Interviewer: The target is an IS110 family transposase from Lactobacillales, possibly just one domain of it, and the binder is a nanobody.

Target sequence: MSIVFGIDVSSRDSSVCVLQSGATREYKITNDTIGFKTLLIDLKEYAEHPQIILEATGVYSRRITRFLDEYDYDYVLLNPLERVWIL

Starting nanobody: QVQLVETGGGLVQPGGSLRLSCTASGFTVDDRIMTWYRQAPGKQRELVAVIVSDESRTNYTDSVRGRFTISRDNTKNMVYLQMNSLKPEDTAVYYCNVMGYRSWGQGTQVTVSS

A model of the two together, with the target as the first chain:
Amino acid sequence: MSIVFGIDVSSRDSSVCVLQSGATREYKITNDTIGFKTLLIDLKEYAEHPQIILEATGVYSRRITRFLDEYDYDYVLLNPLERVWIL
Amino acid sequence: QVQLVETGGGLVQPGGSLRLSCTASGFTVDDRIMTWYRQAPGKQRELVAVIVSDESRTNYTDSVRGRFTISRDNTKNMVYLQMNSLKPEDTAVYYCNVMGYRSWGQGTQVTVSS
């Protein structure tokens, strides 16, 4: 069963929603090394190929996309106008 | 091993239509979010469309919204992109992708020119 991480990226923090088997859980992280490490621990605990959807303006996404690229995670980046209603 | 094969590209006049197909093998697409990307010469690859596993939700980049339609057939392990009202700026190599995998096919060339 695949898992989906929906991440709503703001300037200072990001809201993470994890969907697995029809159930959801949510938490917040800071957009820095500490918050990204929390996300990484969560990502590593699940499947090798988690599905990650980011909703952000281009400028605010830079730190989190650099982090995800560094750890070789695949993601889809959506504009805020495209809405993250997939979850 | 994950493989993606894109077909259906070609040369078309402005205002025309094309239907792209993506055949996935080495895995089932049933519970995966599927995407289409495109890359024009000298440009970075950009998202075009995304579709959830049960087809209930889709999303598109603004430049193609209302003109392109992503769809899927999980029984055939396929994803489609219907492209209508094509413009010269839609000229690119189009790629499908399975979210969570960093495997790309060769893509299919779409050229919109008079």

Where is the site?

Designer: It spans several strands and adjoining loops, with hydrophobic side chains beside an acidic patch. All the structures and binding outcomes here are computed, with no measurements behind them. Numbering runs sequentially along each chain rather than by an antibody scheme, and residues are the binder's unless I assign them to the target.

Interviewer: Take the starting design as the baseline, and imagine a variant differing only by V50I and N59S. How does its affinity compare?

Designer: Its predicted affinity is far lower. In CDR2, V50 grazes target L78 and I86, and N59 hydrogen-bonds to the backbone of target E82. The variant has no reliable placement, so neither substitution can be singled out.

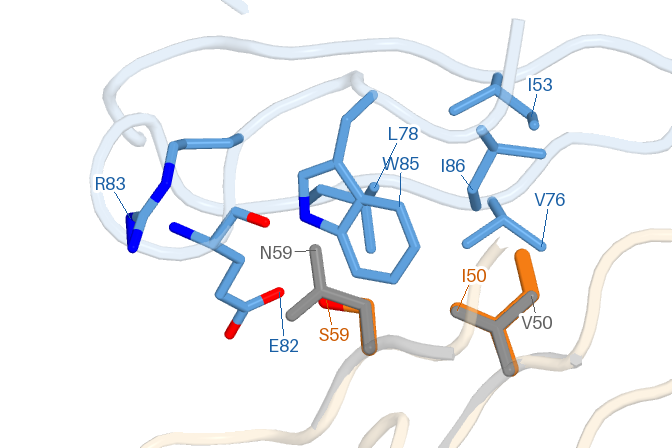
V50I and N59S are overlaid on the earlier pose near target L78, E82 and I86, with old side chains gray, new ones orange and target residues blue. Dashes in these pictures mark polar contacts in a single prediction; the discussion ignores those that don't recur across predictions.

Interviewer: If a variant with G100N and R102Y were built, would it beat the baseline?

Designer: Probably not; it is predicted to fall far short. In CDR3, the G100 backbone hydrogen-bonds to target H49 and D74, while R102 forms salt bridges with target D69 and D72. Crowding or lost charge could explain why no convincing pose remains.

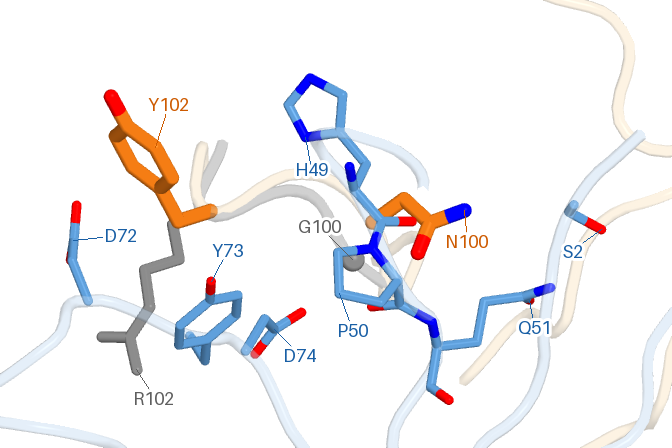
G100N and R102Y are overlaid on the earlier pose near target H49, D72 and D74.

Interviewer: Following I33N and T58W, how does the binder compare?

Designer: It binds far worse in the prediction, with no settled pose. I33 in CDR1 rests against target V4 and I53, a greasy surface that probably suits asparagine poorly. T58 in CDR2 has no stable contact, though a bulky tryptophan there could also matter.

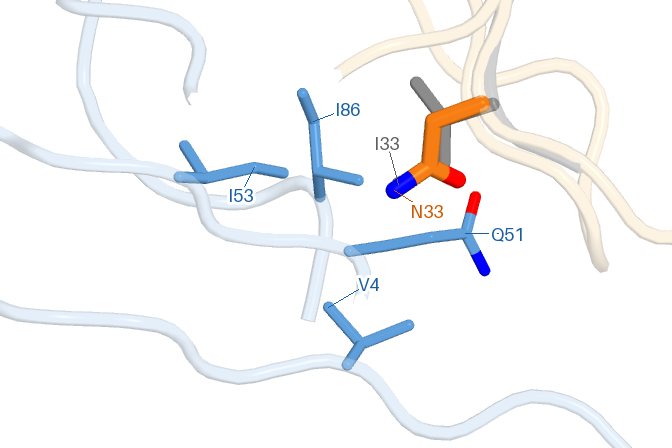
I33N is overlaid on the earlier pose near target V4, Q51 and I53.

Interviewer: Does R32S weaken the interaction?

Designer: Yes, the modelled interaction weakens greatly, and the pose becomes uncertain. R32 in CDR1 lies against target Q51 and hydrogen-bonds to the backbone of target H49. Serine is presumably too short to do either job.

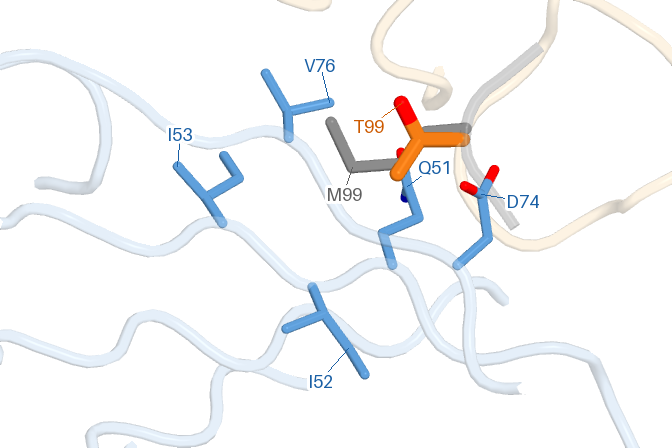
M99T is shown with target Q51, I52, I53 and V76.

Interviewer: Before that variant comes the one with T58R and M99T. Would those substitutions compromise the binder's hold?

Designer: Yes, the predicted hold suffers badly, with no dependable pose. T58 has no steady partner, whereas M99 in CDR3 lies across target Q51, I52, I53 and V76. Short, branched threonine may fit there poorly, but the two effects aren't separated. Like R32S, the pair is dropped.

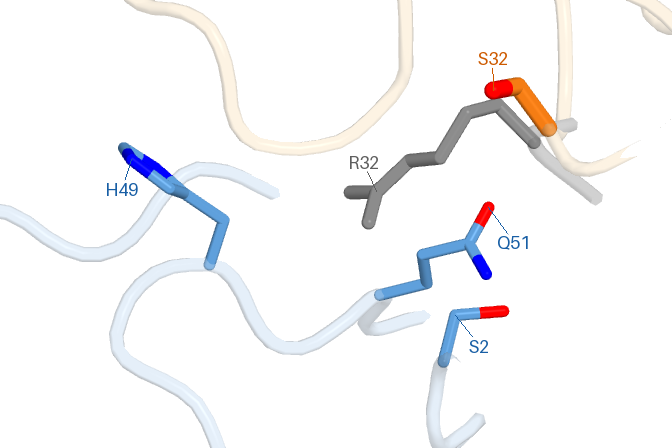
R32S is overlaid on the earlier pose near target H49 and Q51.

Interviewer: Picture the baseline with only G100H and R102Y. What happens to affinity?

Designer: It is computed to be much lower, and the placement is unresolved. Histidine adds a ring where the glycine backbone meets target H49 and D74, and tyrosine cannot form arginine's salt bridges. Since R102Y again accompanies the glycine substitution, either could be responsible.

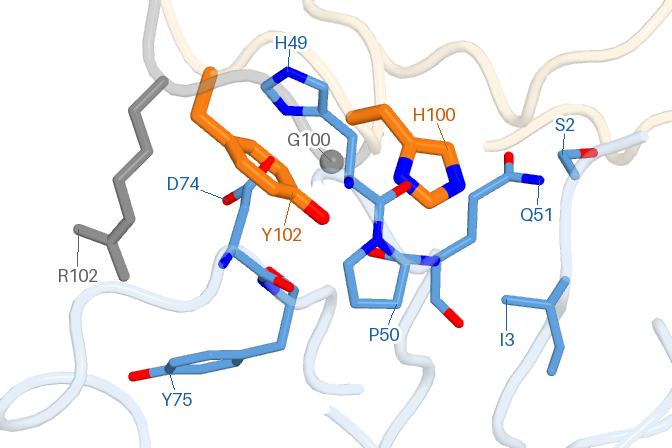
G100H and R102Y are overlaid on the earlier pose near target H49, Q51 and D74.

Interviewer: Would a variant carrying S53Q and R102K outdo the baseline?

Designer: Most likely, yes; it is predicted to bind better and becomes the baseline. S53 in CDR2 has no lasting contact, while glutamine just reaches target S2, V4 and Q51. K102 keeps the salt bridge to target D72 and the packing on target D74, but gives up target D69. Elsewhere, N59 meets target R83, and framework D62 and R65 engage target E82. Lysine appears to satisfy the acidic patch, though the credit belongs to the pair.

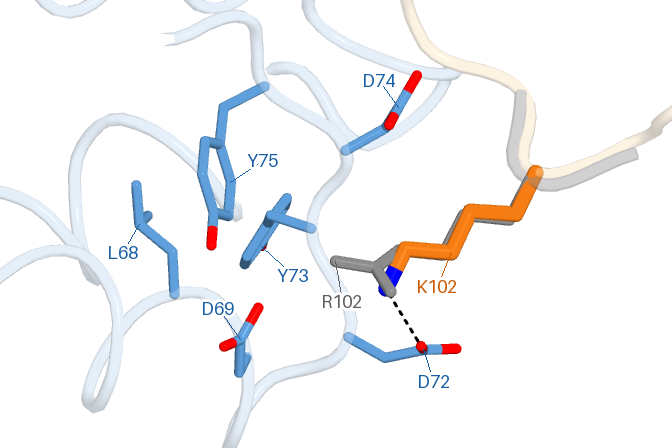
R102K is shown with target D69, D72 and D74.

Interviewer: With T35R and N59E, how does binding compare?

Designer: It is predicted to be worse. Position 35 in CDR1 trades a light touch on target V76 for a salt bridge with target D74, and E59 only skims target L78 and R83. The pose shifts, separating I33 from target V4 and framework L47 from target V76. Those losses may outweigh the new bridge.

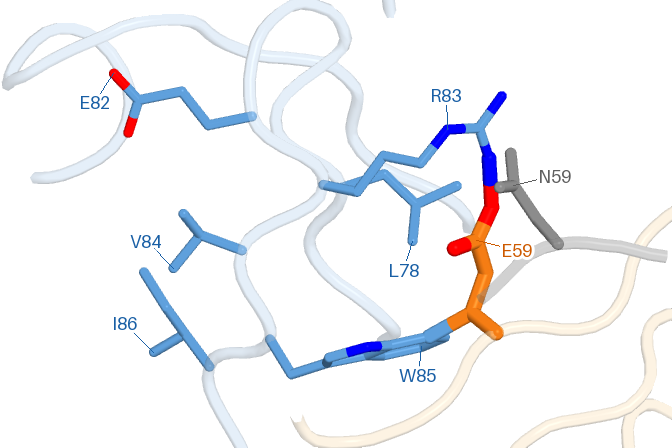
N59E is shown with target L78, E82 and R83.

Interviewer: Does R57L loosen the interaction?

Designer: Yes, sharply, according to the prediction. R57 in CDR2 lies against target I86 and hydrogen-bonds to the backbone of target W85. Leucine keeps neither contact, the pose moves, and R32 loses target H49 and Q51. Arginine's reach and polar tip may help position the whole binder.

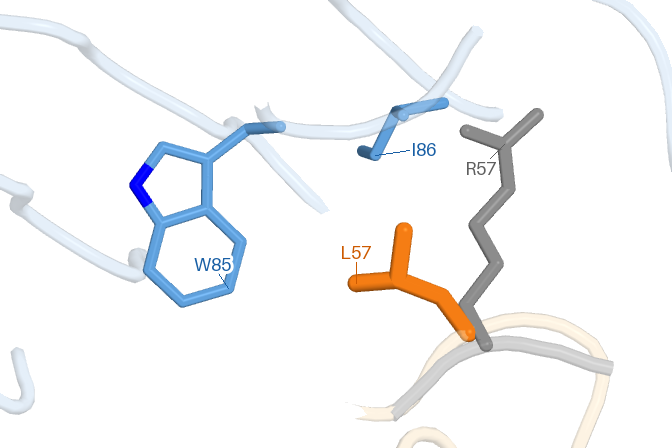
R57L is shown near target W85 and I86, with the old binder overlaid on the new pose.

Interviewer: Would V50T with G100P put the hold at risk?

Designer: Yes, the expected hold is far weaker, and no clear pose emerges. Threonine adds polarity where V50 brushes target I86. Proline restricts the backbone and removes its amide hydrogen, which could disrupt G100's bonding to target H49 and D74.

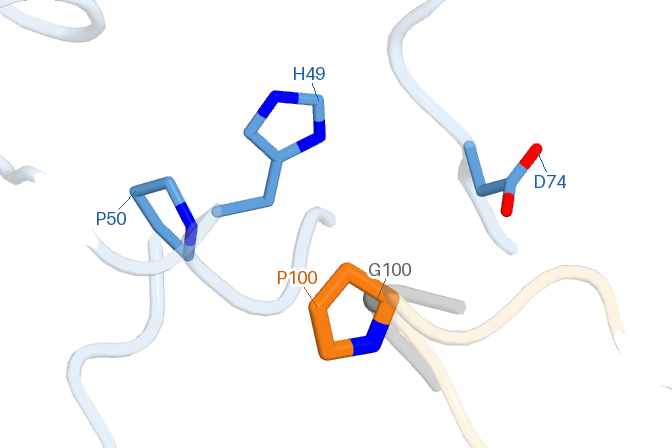
G100P is shown with target H49, P50 and D74.

Interviewer: Suppose the only difference is I33M. Where does affinity land?

Designer: Far below the baseline in the prediction, without a trustworthy pose. Methionine is still hydrophobic, so the surface at target V4 and I53 seems to need isoleucine's compact, branched shape as well.

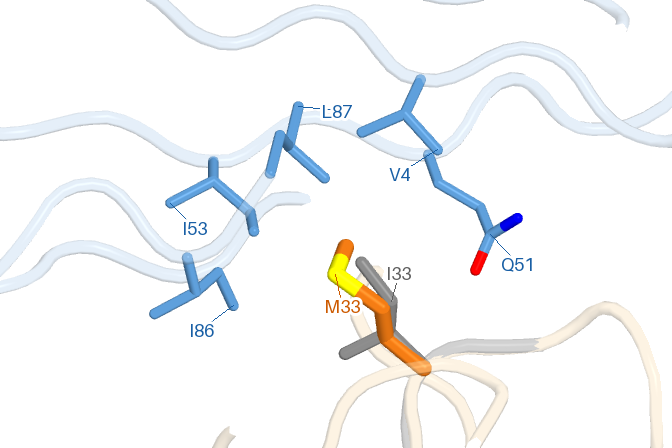
I33M is overlaid on the earlier pose near target V4, Q51 and I53.

Interviewer: Assuming a variant with D54V and M99N were built, would it bind better?

Designer: The prediction says yes, and both are carried forward. Position 54 in CDR2 goes from no steady contact to brushing target L19. N99 still packs against target Q51 and V76, and adds hydrogen bonds to target D74 and the target I52 backbone. T35 settles against target V76, although I33 loses target V4. Asparagine may suit this partly polar spot, but its contribution isn't isolated.

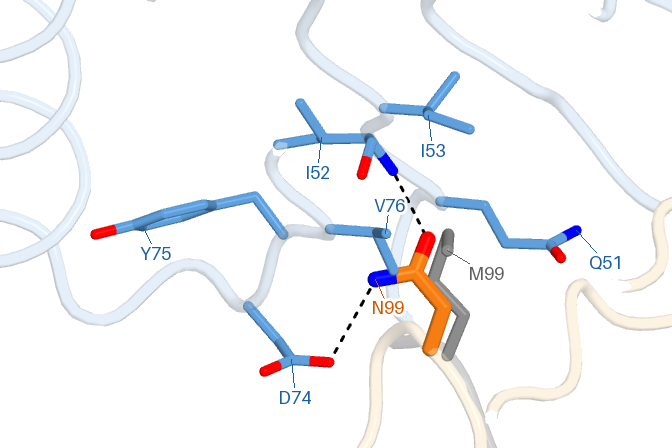
M99N is shown with target Q51, I52, D74 and V76.

Interviewer: After R57W and N99T, how does the binder fare?

Designer: Its modelled binding is worse. Tryptophan spreads over target L78, W85 and I86, where the baseline arginine touches only the last, but V52 loses target I86. T99 rests against target D74 and V76 without asparagine's hydrogen bonds, a loss the broader packing may not repay.

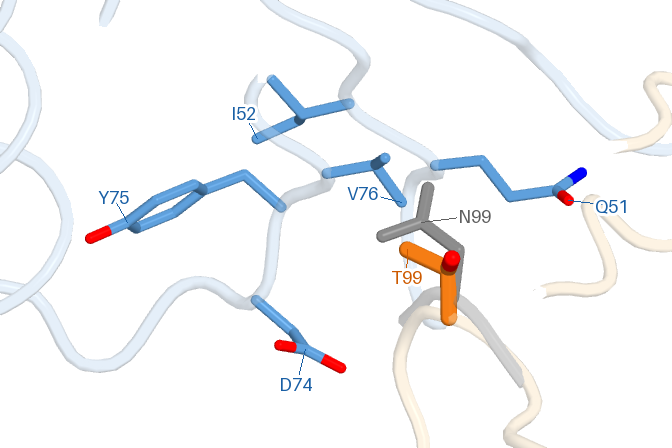
N99T is shown with target I52, D74 and V76.

Interviewer: Do R57M and G100A weaken the interaction?

Designer: Yes, it is predicted to be much weaker, with the pose in doubt. Methionine removes the charged tip beside target I86, and even alanine's methyl might crowd the backbone contacts with target H49 and D74. Either could account for it.

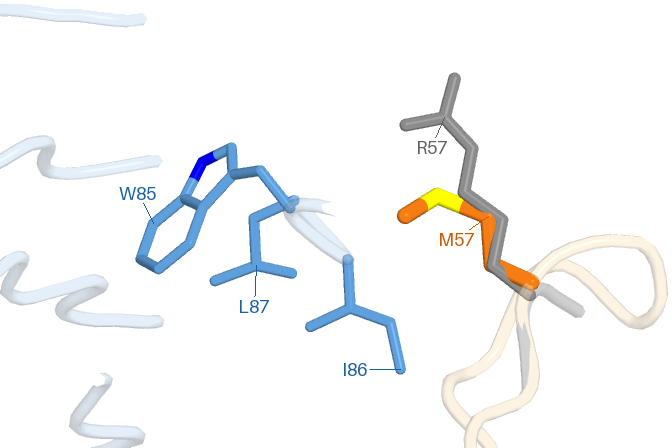
R57M is overlaid on the earlier pose near target W85, I86 and L87.

Interviewer: Are V50S and Y101E likely to compromise the hold?

Designer: Yes, severely in the prediction, leaving no credible placement. Serine shrinks the side chain grazing target L78 and I86. Glutamate removes the CDR3 ring lying on target H49 and brings negative charge toward an acidic region, which may repel it.

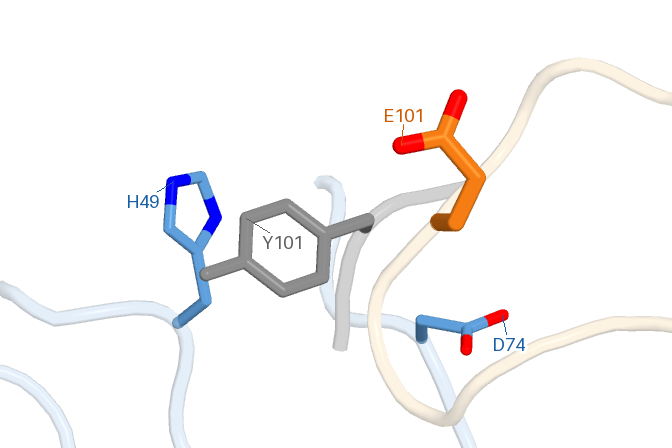
Y101E is overlaid on the earlier pose near target H49 and D74.

Interviewer: Imagine N59Y alone. How would affinity compare?

Designer: Predicted affinity is higher, making this the baseline. Asparagine only skims target L78, E82, V84 and I86, whereas tyrosine packs against target L78 and V84. Its ring plausibly covers hydrophobic surface that the smaller amide leaves open. R57 also gains a hydrogen bond to the backbone of target L87.

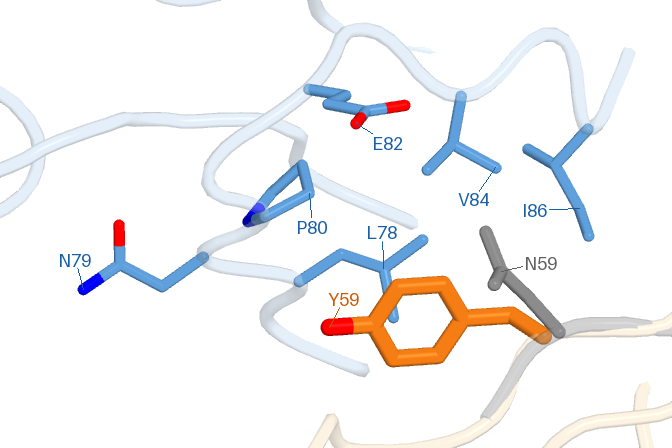
N59Y is shown with target L78, E82 and V84.

Interviewer: Would a variant with Y59N and N97F beat that baseline?

Designer: Probably not; it is expected to fall short. In CDR3, phenylalanine turns a faint contact with target D74 into packing. Position 59 leaves target L78 and V84 for target E82, which pairs with R65 but also sits near the like-charged D62. Given the result for N59Y alone, losing tyrosine probably contributes.

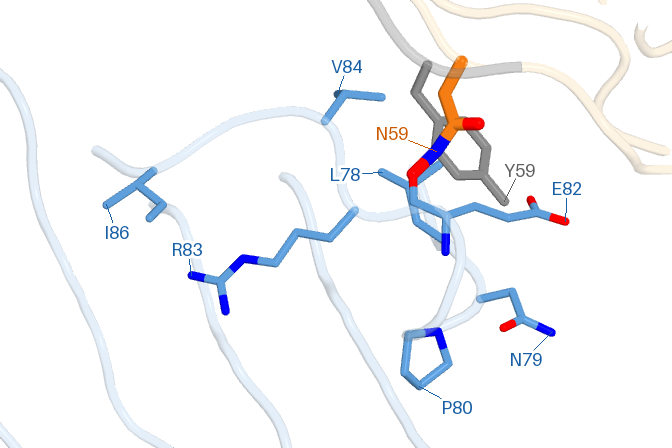
Y59N is shown with target L78, E82 and V84.

Interviewer: Following Q53S and K102R, how does binding compare?

Designer: It is computed to be far worse. S53 hydrogen-bonds to target S2, and R102 bridges to target D69 instead of target D72. Meanwhile, D31 and R32 lose their hydrogen bonds to target S2 and H49. This reversal supports keeping Q53 and K102, without showing which matters more.

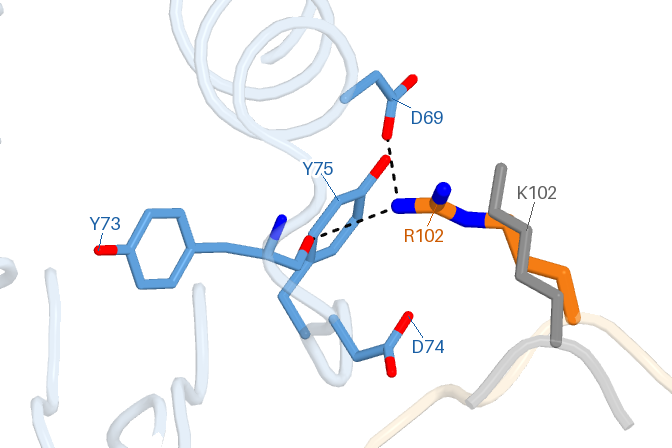
K102R is shown near target D69 and D74, with the old binder overlaid on the new pose.

Interviewer: Does R32S weaken the interaction on this baseline?

Designer: Yes, the predicted loss is again large. Serine hardly reaches target Q51 and lacks the bond to the target H49 backbone, while Y59 loses target V84. The same outcome in both backgrounds suggests that R32 is an anchor.

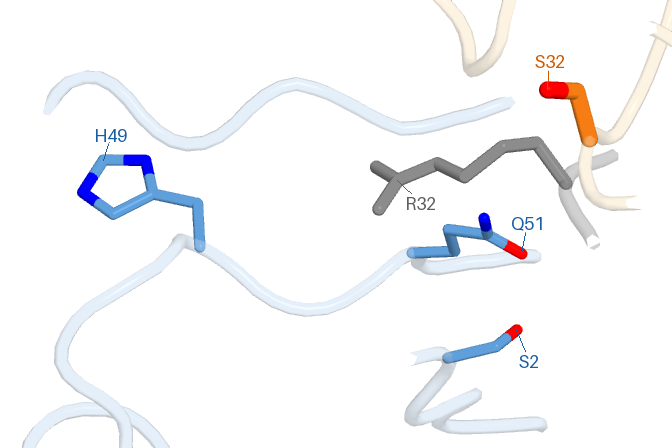
R32S is shown with target S2, H49 and Q51.

Interviewer: Which design is best overall?

Designer: The one carrying S53Q, D54V, N59Y, M99N and R102K. It is predicted to bind far better than the start, with a confidently modelled interface.

Final sequence: QVQLVETGGGLVQPGGSLRLSCTASGFTVDDRIMTWYRQAPGKQRELVAVIVQVESRTYYTDSVRGRFTISRDNTKNMVYLQMNSLKPEDTAVYYCNVNGYKSWGQGTQVTVSS

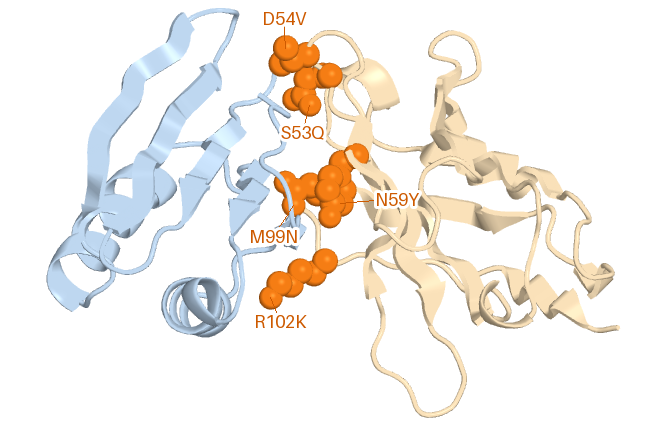
The final complex shows the target in pale blue and the binder in pale orange, with side chains that differ from the start as orange spheres.

Interviewer: So what does this target want from a binder?

Designer: In CDR1, the predictions favor a long hydrogen-bond donor, R32, reaching the target H49 backbone, and branched, hydrophobic I33 against target I53. In CDR2, they favor arginine at 57 beside target I86 and L87, and an aromatic ring at 59 over target L78 and V84. Single substitutions support each of these.

The CDR3 preferences rest on paired substitutions and are less certain: asparagine at 99 bonding to target I52 and D74, glycine at 100, tyrosine at 101 against target H49, and lysine at 102 pairing with target D72. Q53 accompanies K102, and V54 accompanies N99.

The predictions argue against shortening R32, reshaping I33 or making position 57 hydrophobic. More tentatively, they disfavor replacing V50 or G100, putting threonine at 99, and removing the positive charge at 102. An added salt bridge or larger ring is no assurance of better predicted binding when existing contacts are lost along with it.